Scientist: The target is a bacterial YbaK/aminoacyl-tRNA synthetase-associated domain-containing protein: MRTFSEVKELLAELEIPYNIVEHPASHSTEESDNYIKDYEGCRSKTLILANKKSTQFYMIIMDDAKQVDMNRLGEIIGVKRLHFVSEERLEDMLGLNSGIVSLFGLVGKHYNNMHIYFDQQMLDDYQIQTFHPNDNTKTIFFAMDACFTILKSQGYEYQIIDL

The starting minibinder has 82 residues: SARAEIARLIDEVVEAGDDYSMATVDELLRLASENGVRYREVLAEIRERQKAAGKSPDLAELLQDLAEAAKELFEEQHRARQ

Computed backbone of the complex, before any changes:
């Protein structure tokens, strides 16, 4: 799920308040960040990792600006041989066609072997999340805890970790 | 000045320990938002002053109350845009 309409419709369905900022068409992360820099909100990134055999998957949601220490992440979640999931597998699992990975990729899908983690620092530093849809003239803002409401609506549990 | 009042409200929260009022929290976040002081800047200042006071209060409750107040402020601003 990546479109402005789809995300807006889901948020409305779940009764989640959201705001929309319209801006000139953005062609890069830097450009979109500049258009919204005067608004409170977190640009997050979502990593999908797997164990060595690719039988367990780990979704990590964190501040886009934060560097990932893969060894520390593996120690925290108890997995020694983490690796990034290929773009092909991500397309199969989340229905993402060369798009940015997000928790919205789980909407309408349930994987018993997907384990979801939020970085405590992101949750401490930001109370507003942003979403950047396929319409590059729009950015959607919603409360950070809406991420949990969305996941629960899709039958997912999550953990908060200190990266 | 608004910056001086923000600093005073932060001091009030820190000095109250576990007995801070939600009215103080709400006013702090509203004033910070109106004056371009980011939520994470408010948090950083609270943490710094708690350390300087030699306190280690139940920060978890304060963080939850700040997060709730920030969410309520966002929702109020959303309604104002409707």
């Amino acid at each position: 799920m990546r479109t402005f309409s789809e995300v807006k419709e889901l948020l409305a369905e779940l009764e989640i308040p959201y705001n929309i900022v319209e801006h000139p068409a953005s062609h890069s992360t830097e450009e979109s960040d500049n258009y919204i820099k005067d608004y409170e909100g977190c640009r997050s990134k979502t990593l999908i990792l797997a164990n060595k055999k690719s039988t367990q998957f780990y979704m990590i949601i964190m501040d886009d600006a934060k560097q990932v220490d893969m060894n520390r992440l593996g120690e925290i979640i108890g997995v020694k041989r983490l690796h990034f999931v290929s773009e092909e597998r991500l397309e199969d699992m989340l229905g993402l066609n060369s798009g940015i990975v997000s928790l919205f990729g789980l909407v309408g899908k349930h994987y018993n072997n997907m384990h979801i983690y939020f970085d405590q620092q992101m949750l401490d530093d930001y109370q507003i999340q942003t979403f950047h849809p396929n319409d590059n003239t729009k950015t959607i803002f919603f409360a950070m805890d809406a991420c949990f409401t969305i996941l629960k609506s899709q039958g997912y549990e999550y953990q908060i970790i200190d990266l | 000045s608004a910056r001086a009042e923000i600093a005073r409200l932060i001091d009030e929260v820190v000095e109250a320990g576990d007995d801070y009022s939600m009215a103080t929290v709400d006013e702090l976040l509203r004033l910070a938002s109106e004056n371009g002081v980011r939520y994470r800047e408010v948090l950083a200042e609270i943490r710094e002053r708690q350390k300087a006071a030699g306190k280690s209060p139940d920060l978890a409750e304060l963080l939850q109350d700040l997060a709730e107040a920030a969410k309520e402020l966002f929702e109020e601003q959303h309604r104002a845009r409707q």

Where do they meet?

Colleague: The binder's loop residue Arg38 and its third helix sit by target Lys37, Glu40 and Asp125 to Gln127. Its fourth helix runs past target Gln127, Ile128, Phe141, Phe142 and Asp145 to Pro17, Tyr18 and Asn19. All structures and binding effects here are computed predictions, not measurements.

Scientist: Should I worry about alanine in place of the binder's Glu72?

Colleague: No, predicted binding improves, and this mutant becomes the working design. Neither side chain makes steady contact from this fourth-helix position, so the contacts don't explain the gain.

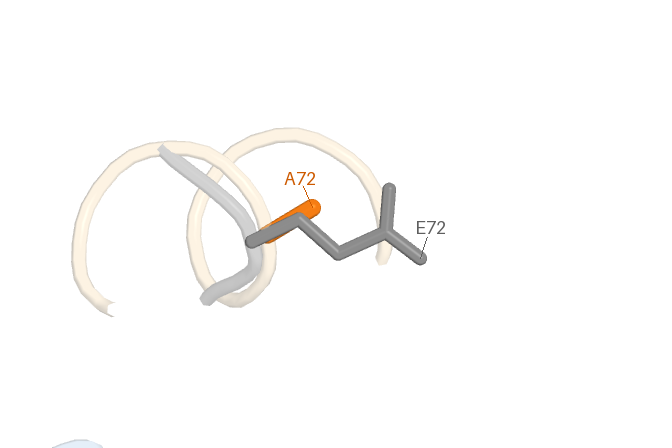
Alanine in place of Glu72, with old side chains gray, new ones orange and target residues, absent here, blue. Each close-up shows one of several predicted models, with close polar atoms joined by dashes; some don't hold up in repeat predictions, and the text doesn't count them.

Scientist: How does tyrosine in place of Arg40 compare with the working design?

Colleague: It probably falls far short. Arginine rests against target Asp125 and hydrogen-bonds to Tyr126, while the mutant has no reliable placement. This acidic patch may need a positive partner.

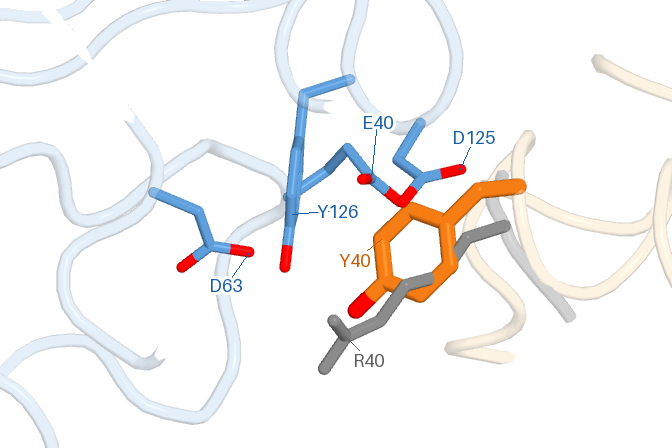
Tyrosine in place of Arg40, overlaid on the earlier pose near target Asp125 and Tyr126.

Scientist: Which way does affinity move with glutamine in place of Ala70?

Colleague: Downward, in the prediction. Both residues touch target Gln127, but the binder shifts: its His78 loses target Pro17 and Tyr18, and its Arg81 loses target Asn19. Alanine stays.

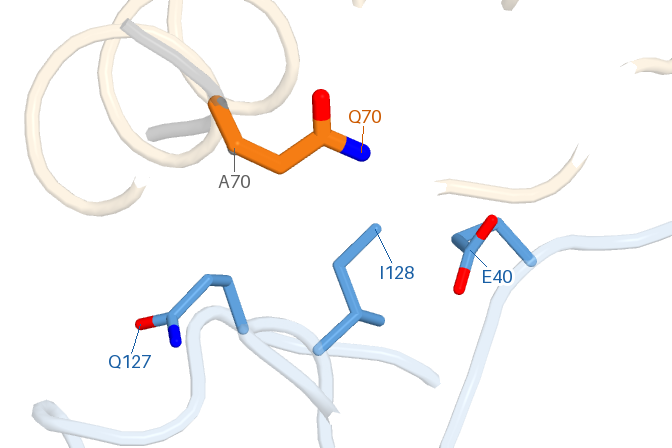
Glutamine in place of Ala70, near target Glu40 and Gln127.

Scientist: Is alanine in place of Lys71 an improvement?

Colleague: No, it's predicted to be a large step backward. Lysine forms a salt bridge with target Asp145, which alanine cannot do, and no convincing pose remains.

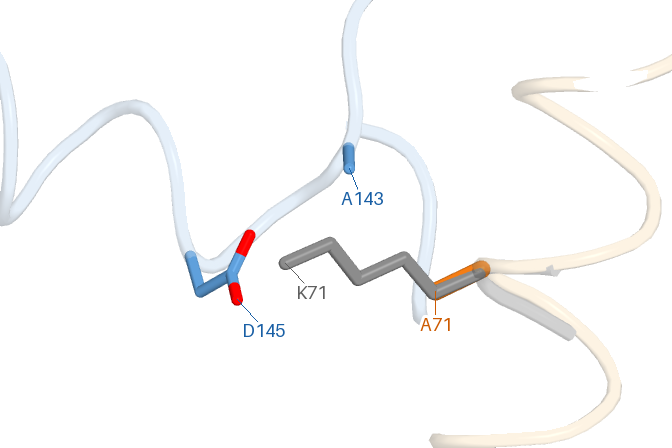
Alanine in place of Lys71, overlaid near target Ala143 and Asp145.

Scientist: Does it bind better with valine in place of His78?

Colleague: Yes, as modelled, and valine is kept. Histidine's hydrogen bonds to target Asn19 and the Tyr18 backbone give way to packing against Pro17 and Tyr18, whose rings may prefer a nonpolar neighbor. Binder Glu75 also picks up Pro17, while binder Arg81 leaves Asn19.

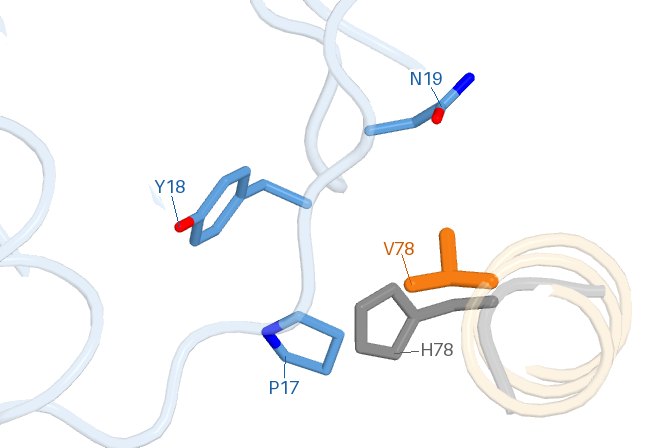
Valine in place of His78, near target Pro17, Tyr18 and Asn19.

Scientist: Suppose I put histidine in place of Arg38 and threonine in place of Ala67. What happens?

Colleague: Predicted binding drops sharply, with no dependable pose. Histidine may miss arginine's hydrogen bond to the target's Lys37 backbone, and threonine may crowd target Gln127. Either edit could be responsible.

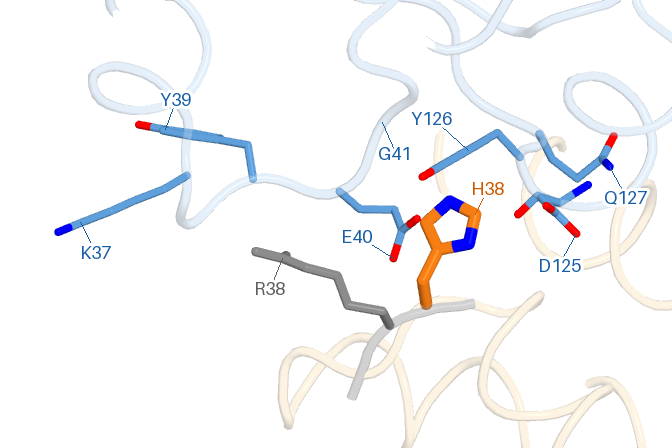
Histidine in place of Arg38, overlaid near target Lys37 and Glu40.

Scientist: Should I worry about phenylalanine in place of Leu63 together with glutamine in place of Ala70?

Colleague: No, binding is expected to improve, and both carry forward. Position 63 has no steady target contact before or after, Gln70 lies against target Gln127, and binder Arg81 regains target Asn19. Glutamine alone hurts in the earlier design, but that one also lacks Val78, so phenylalanine can't take sole credit.

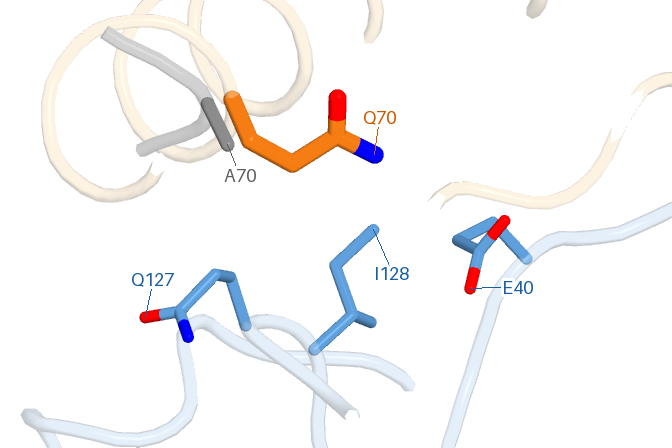
Glutamine in place of Ala70, near target Glu40, Gln127 and Ile128.

Scientist: How does arginine in place of Gln70 compare?

Colleague: It probably outperforms the working design, and so replaces it. Arginine keeps the contact with target Gln127 and adds a salt bridge to target Glu40, which neutral glutamine cannot offer.

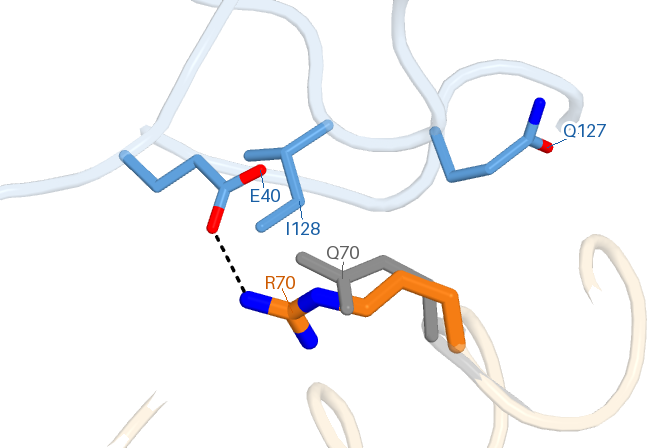
Arginine in place of Gln70, near target Glu40 and Gln127.

Scientist: Where does affinity go with glutamate in place of Arg38 and isoleucine in place of Phe74?

Colleague: Steeply downward, by prediction, and the mutant can't be placed reliably. Glutamate may repel target Glu40, and isoleucine may fit poorly where the ring covers target Ile128, Phe141 and Phe142. The two effects can't be separated.

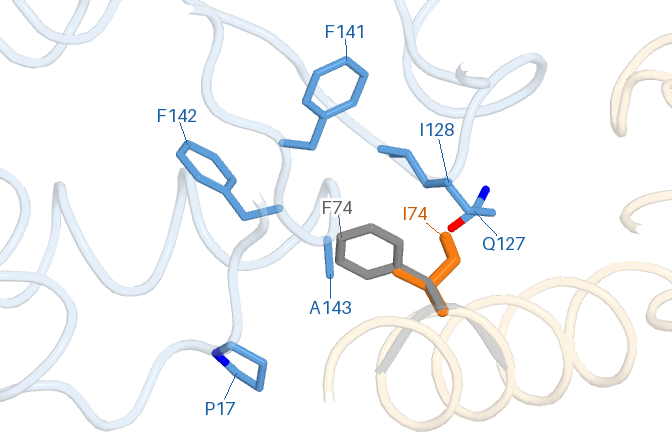
Isoleucine in place of Phe74, overlaid near target Ile128, Phe141 and Phe142.

Scientist: Is phenylalanine in place of Glu75 an improvement?

Colleague: No, it's a major predicted setback. Glutamate leans on target Pro17, while the mutant's pose is uncertain. The ring may be too bulky, though that contact alone hardly explains such a loss.

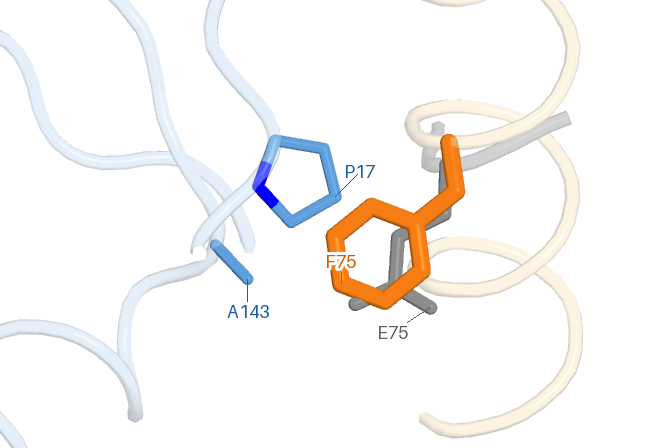
Phenylalanine in place of Glu75, near target Pro17 and Ala143.

Scientist: Is binding better with asparagine in place of Lys71?

Colleague: No, it's predicted to be far worse. Lysine reaches target Ala143 and Asp145, whereas this mutant finds no clear pose. Since polar asparagine fails as alanine does, charge and reach seem to matter.

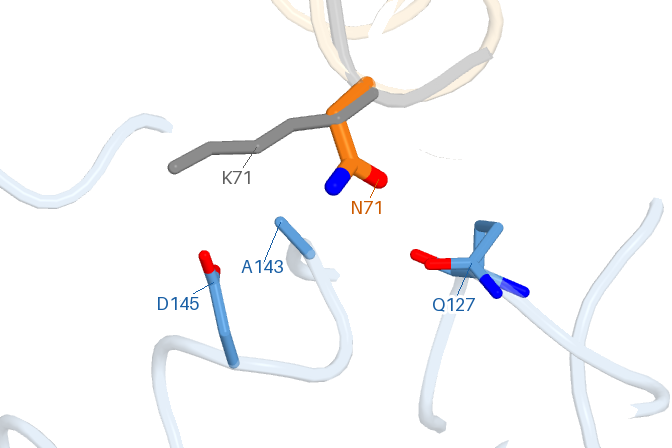
Asparagine in place of Lys71, overlaid near target Ala143 and Asp145.

Scientist: Say I introduce asparagine in place of Val78. What happens?

Colleague: Computed binding falls a long way. Valine sits against target Tyr18, and asparagine leaves no trustworthy pose. Like the comparison with histidine, this suggests nonpolar packing is worth more here than hydrogen bonding.

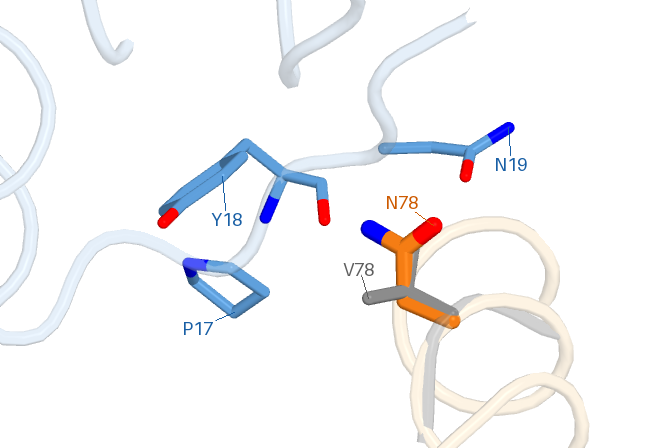
Asparagine in place of Val78, overlaid near target Pro17 and Tyr18.

Scientist: Should I worry about lysine in place of Arg70?

Colleague: Yes, binding is predicted to worsen. Lysine keeps both the salt bridge to target Glu40 and the contact with Gln127, so the contacts leave this unexplained. Arginine's broader charged tip may pair better.

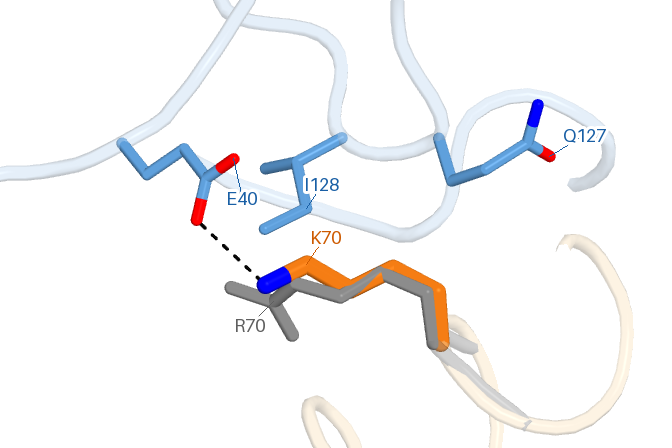
Lysine in place of Arg70, near target Glu40 and Gln127.

Scientist: How does leucine in place of Ala67 compare with the working design?

Colleague: It probably does far worse. Alanine's methyl group tucks against target Gln127, and with leucine no credible pose emerges. There may be no room for more.

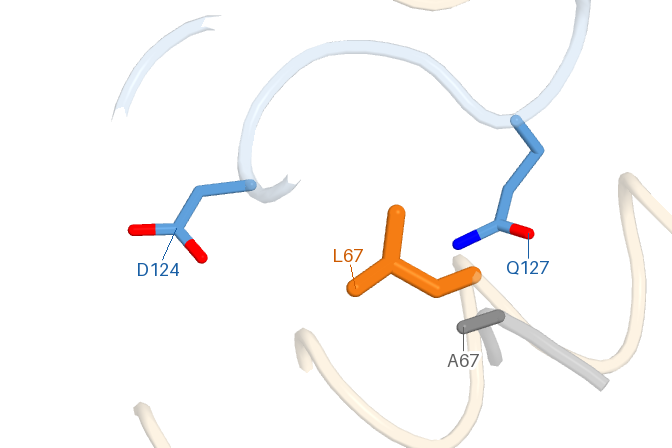
Leucine in place of Ala67, overlaid near target Asp124 and Gln127.

Scientist: Which way does affinity move with serine in place of Ala67?

Colleague: Sharply downward, as modelled. Serine hydrogen-bonds to target Gln127 and the fourth helix gains other contacts, but binder Tyr39 loses target Asp125. Taken with leucine, this suggests the position needs to be both small and nonpolar.

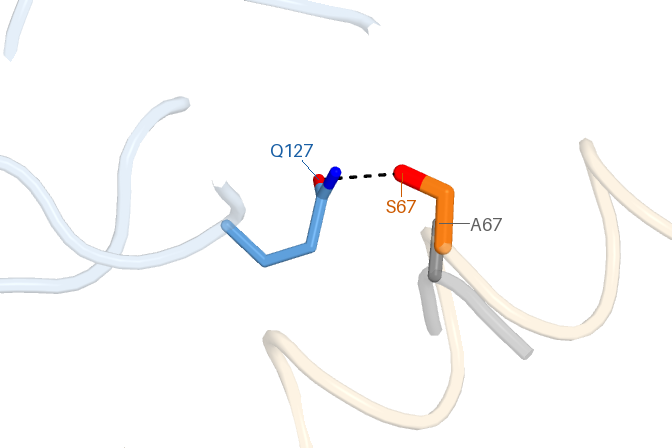
Serine in place of Ala67, near target Gln127.

Scientist: Is leucine in place of Phe74 an improvement?

Colleague: No, predicted binding is much weaker. Without the ring against target Ile128, Phe141 and Phe142, the binder has no assured placement. Being hydrophobic apparently isn't enough, and a flat aromatic face may be needed.

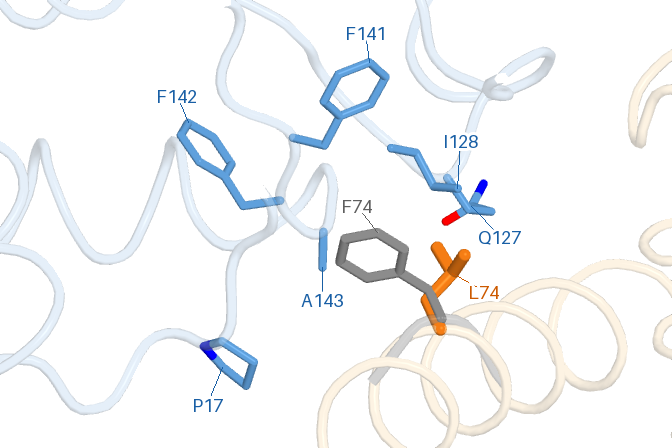
Leucine in place of Phe74, overlaid near target Ile128, Phe141 and Phe142.

Scientist: Does it bind better with lysine in place of Arg38?

Colleague: No, worse, by prediction. Arginine hydrogen-bonds to the target's Lys37 backbone and lies along its Glu40, while lysine bonds to the target's Tyr39 backbone instead. Charge alone seems not to replace arginine's shape.

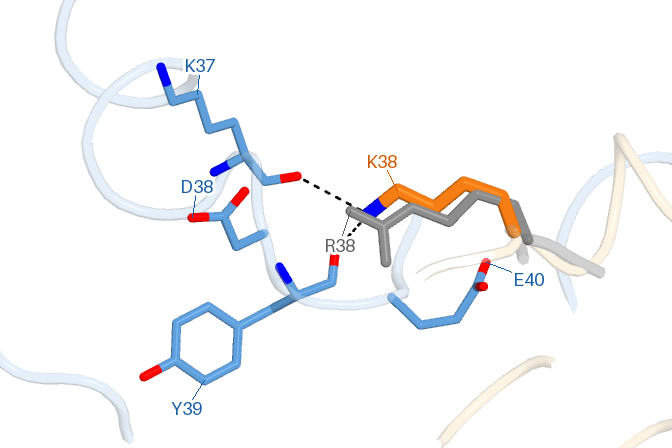
Lysine in place of Arg38, near target Lys37, Tyr39 and Glu40.

Scientist: Suppose I put tyrosine in place of Phe74. What happens?

Colleague: Predicted binding decreases. The ring keeps its contacts and adds a hydrogen bond to the target's Phe141 backbone, but binder Glu75 now sits close to target Asp145. Repulsion between those acids, or the cost of burying a hydroxyl, may outweigh the new bond.

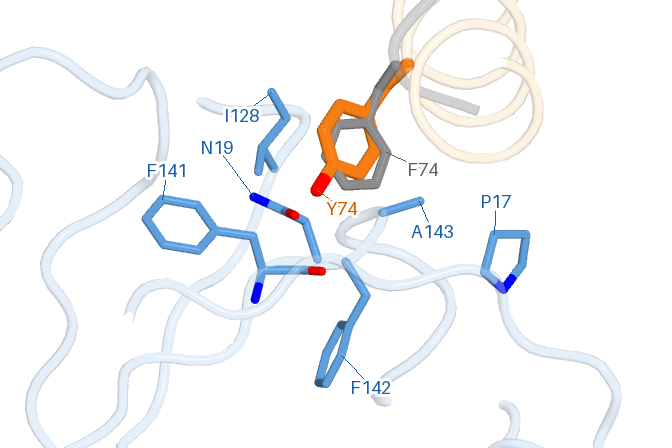
Tyrosine in place of Phe74, near target Ile128, Phe141 and Phe142.

Scientist: Which design comes out best overall?

Colleague: The one carrying Phe63, Arg70, Ala72 and Val78, predicted to bind far better than the start: SARAEIARLIDEVVEAGDDYSMATVDELLRLASENGVRYREVLAEIRERQKAAGKSPDLAELFQDLAEARKALFEEQVRARQ

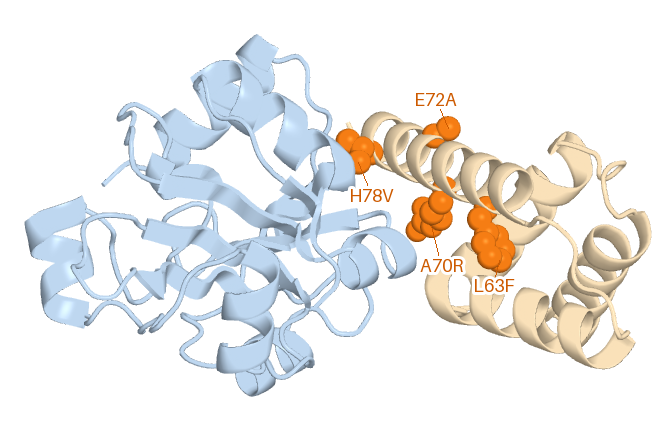
The final complex, target pale blue and binder pale orange, with side chains that differ from the start as orange spheres.

Scientist: So what does this target want from a binder?

Colleague: The predictions favor long, positive side chains facing its acids: binder Arg38 and Arg70 by target Glu40, binder Arg40 by target Asp125, and binder Lys71 by target Asp145. At binder positions 38 and 70, they prefer arginine to lysine.

They also favor closely fitted nonpolar groups along the fourth helix: small Ala67 against target Gln127, aromatic Phe74 over target Ile128, Phe141 and Phe142, and Val78 against target Tyr18. In the binder, they argue against removing those positive charges, adding bulk or polarity at 67, losing the ring or adding a hydroxyl at 74, placing phenylalanine at 75, or making 78 polar.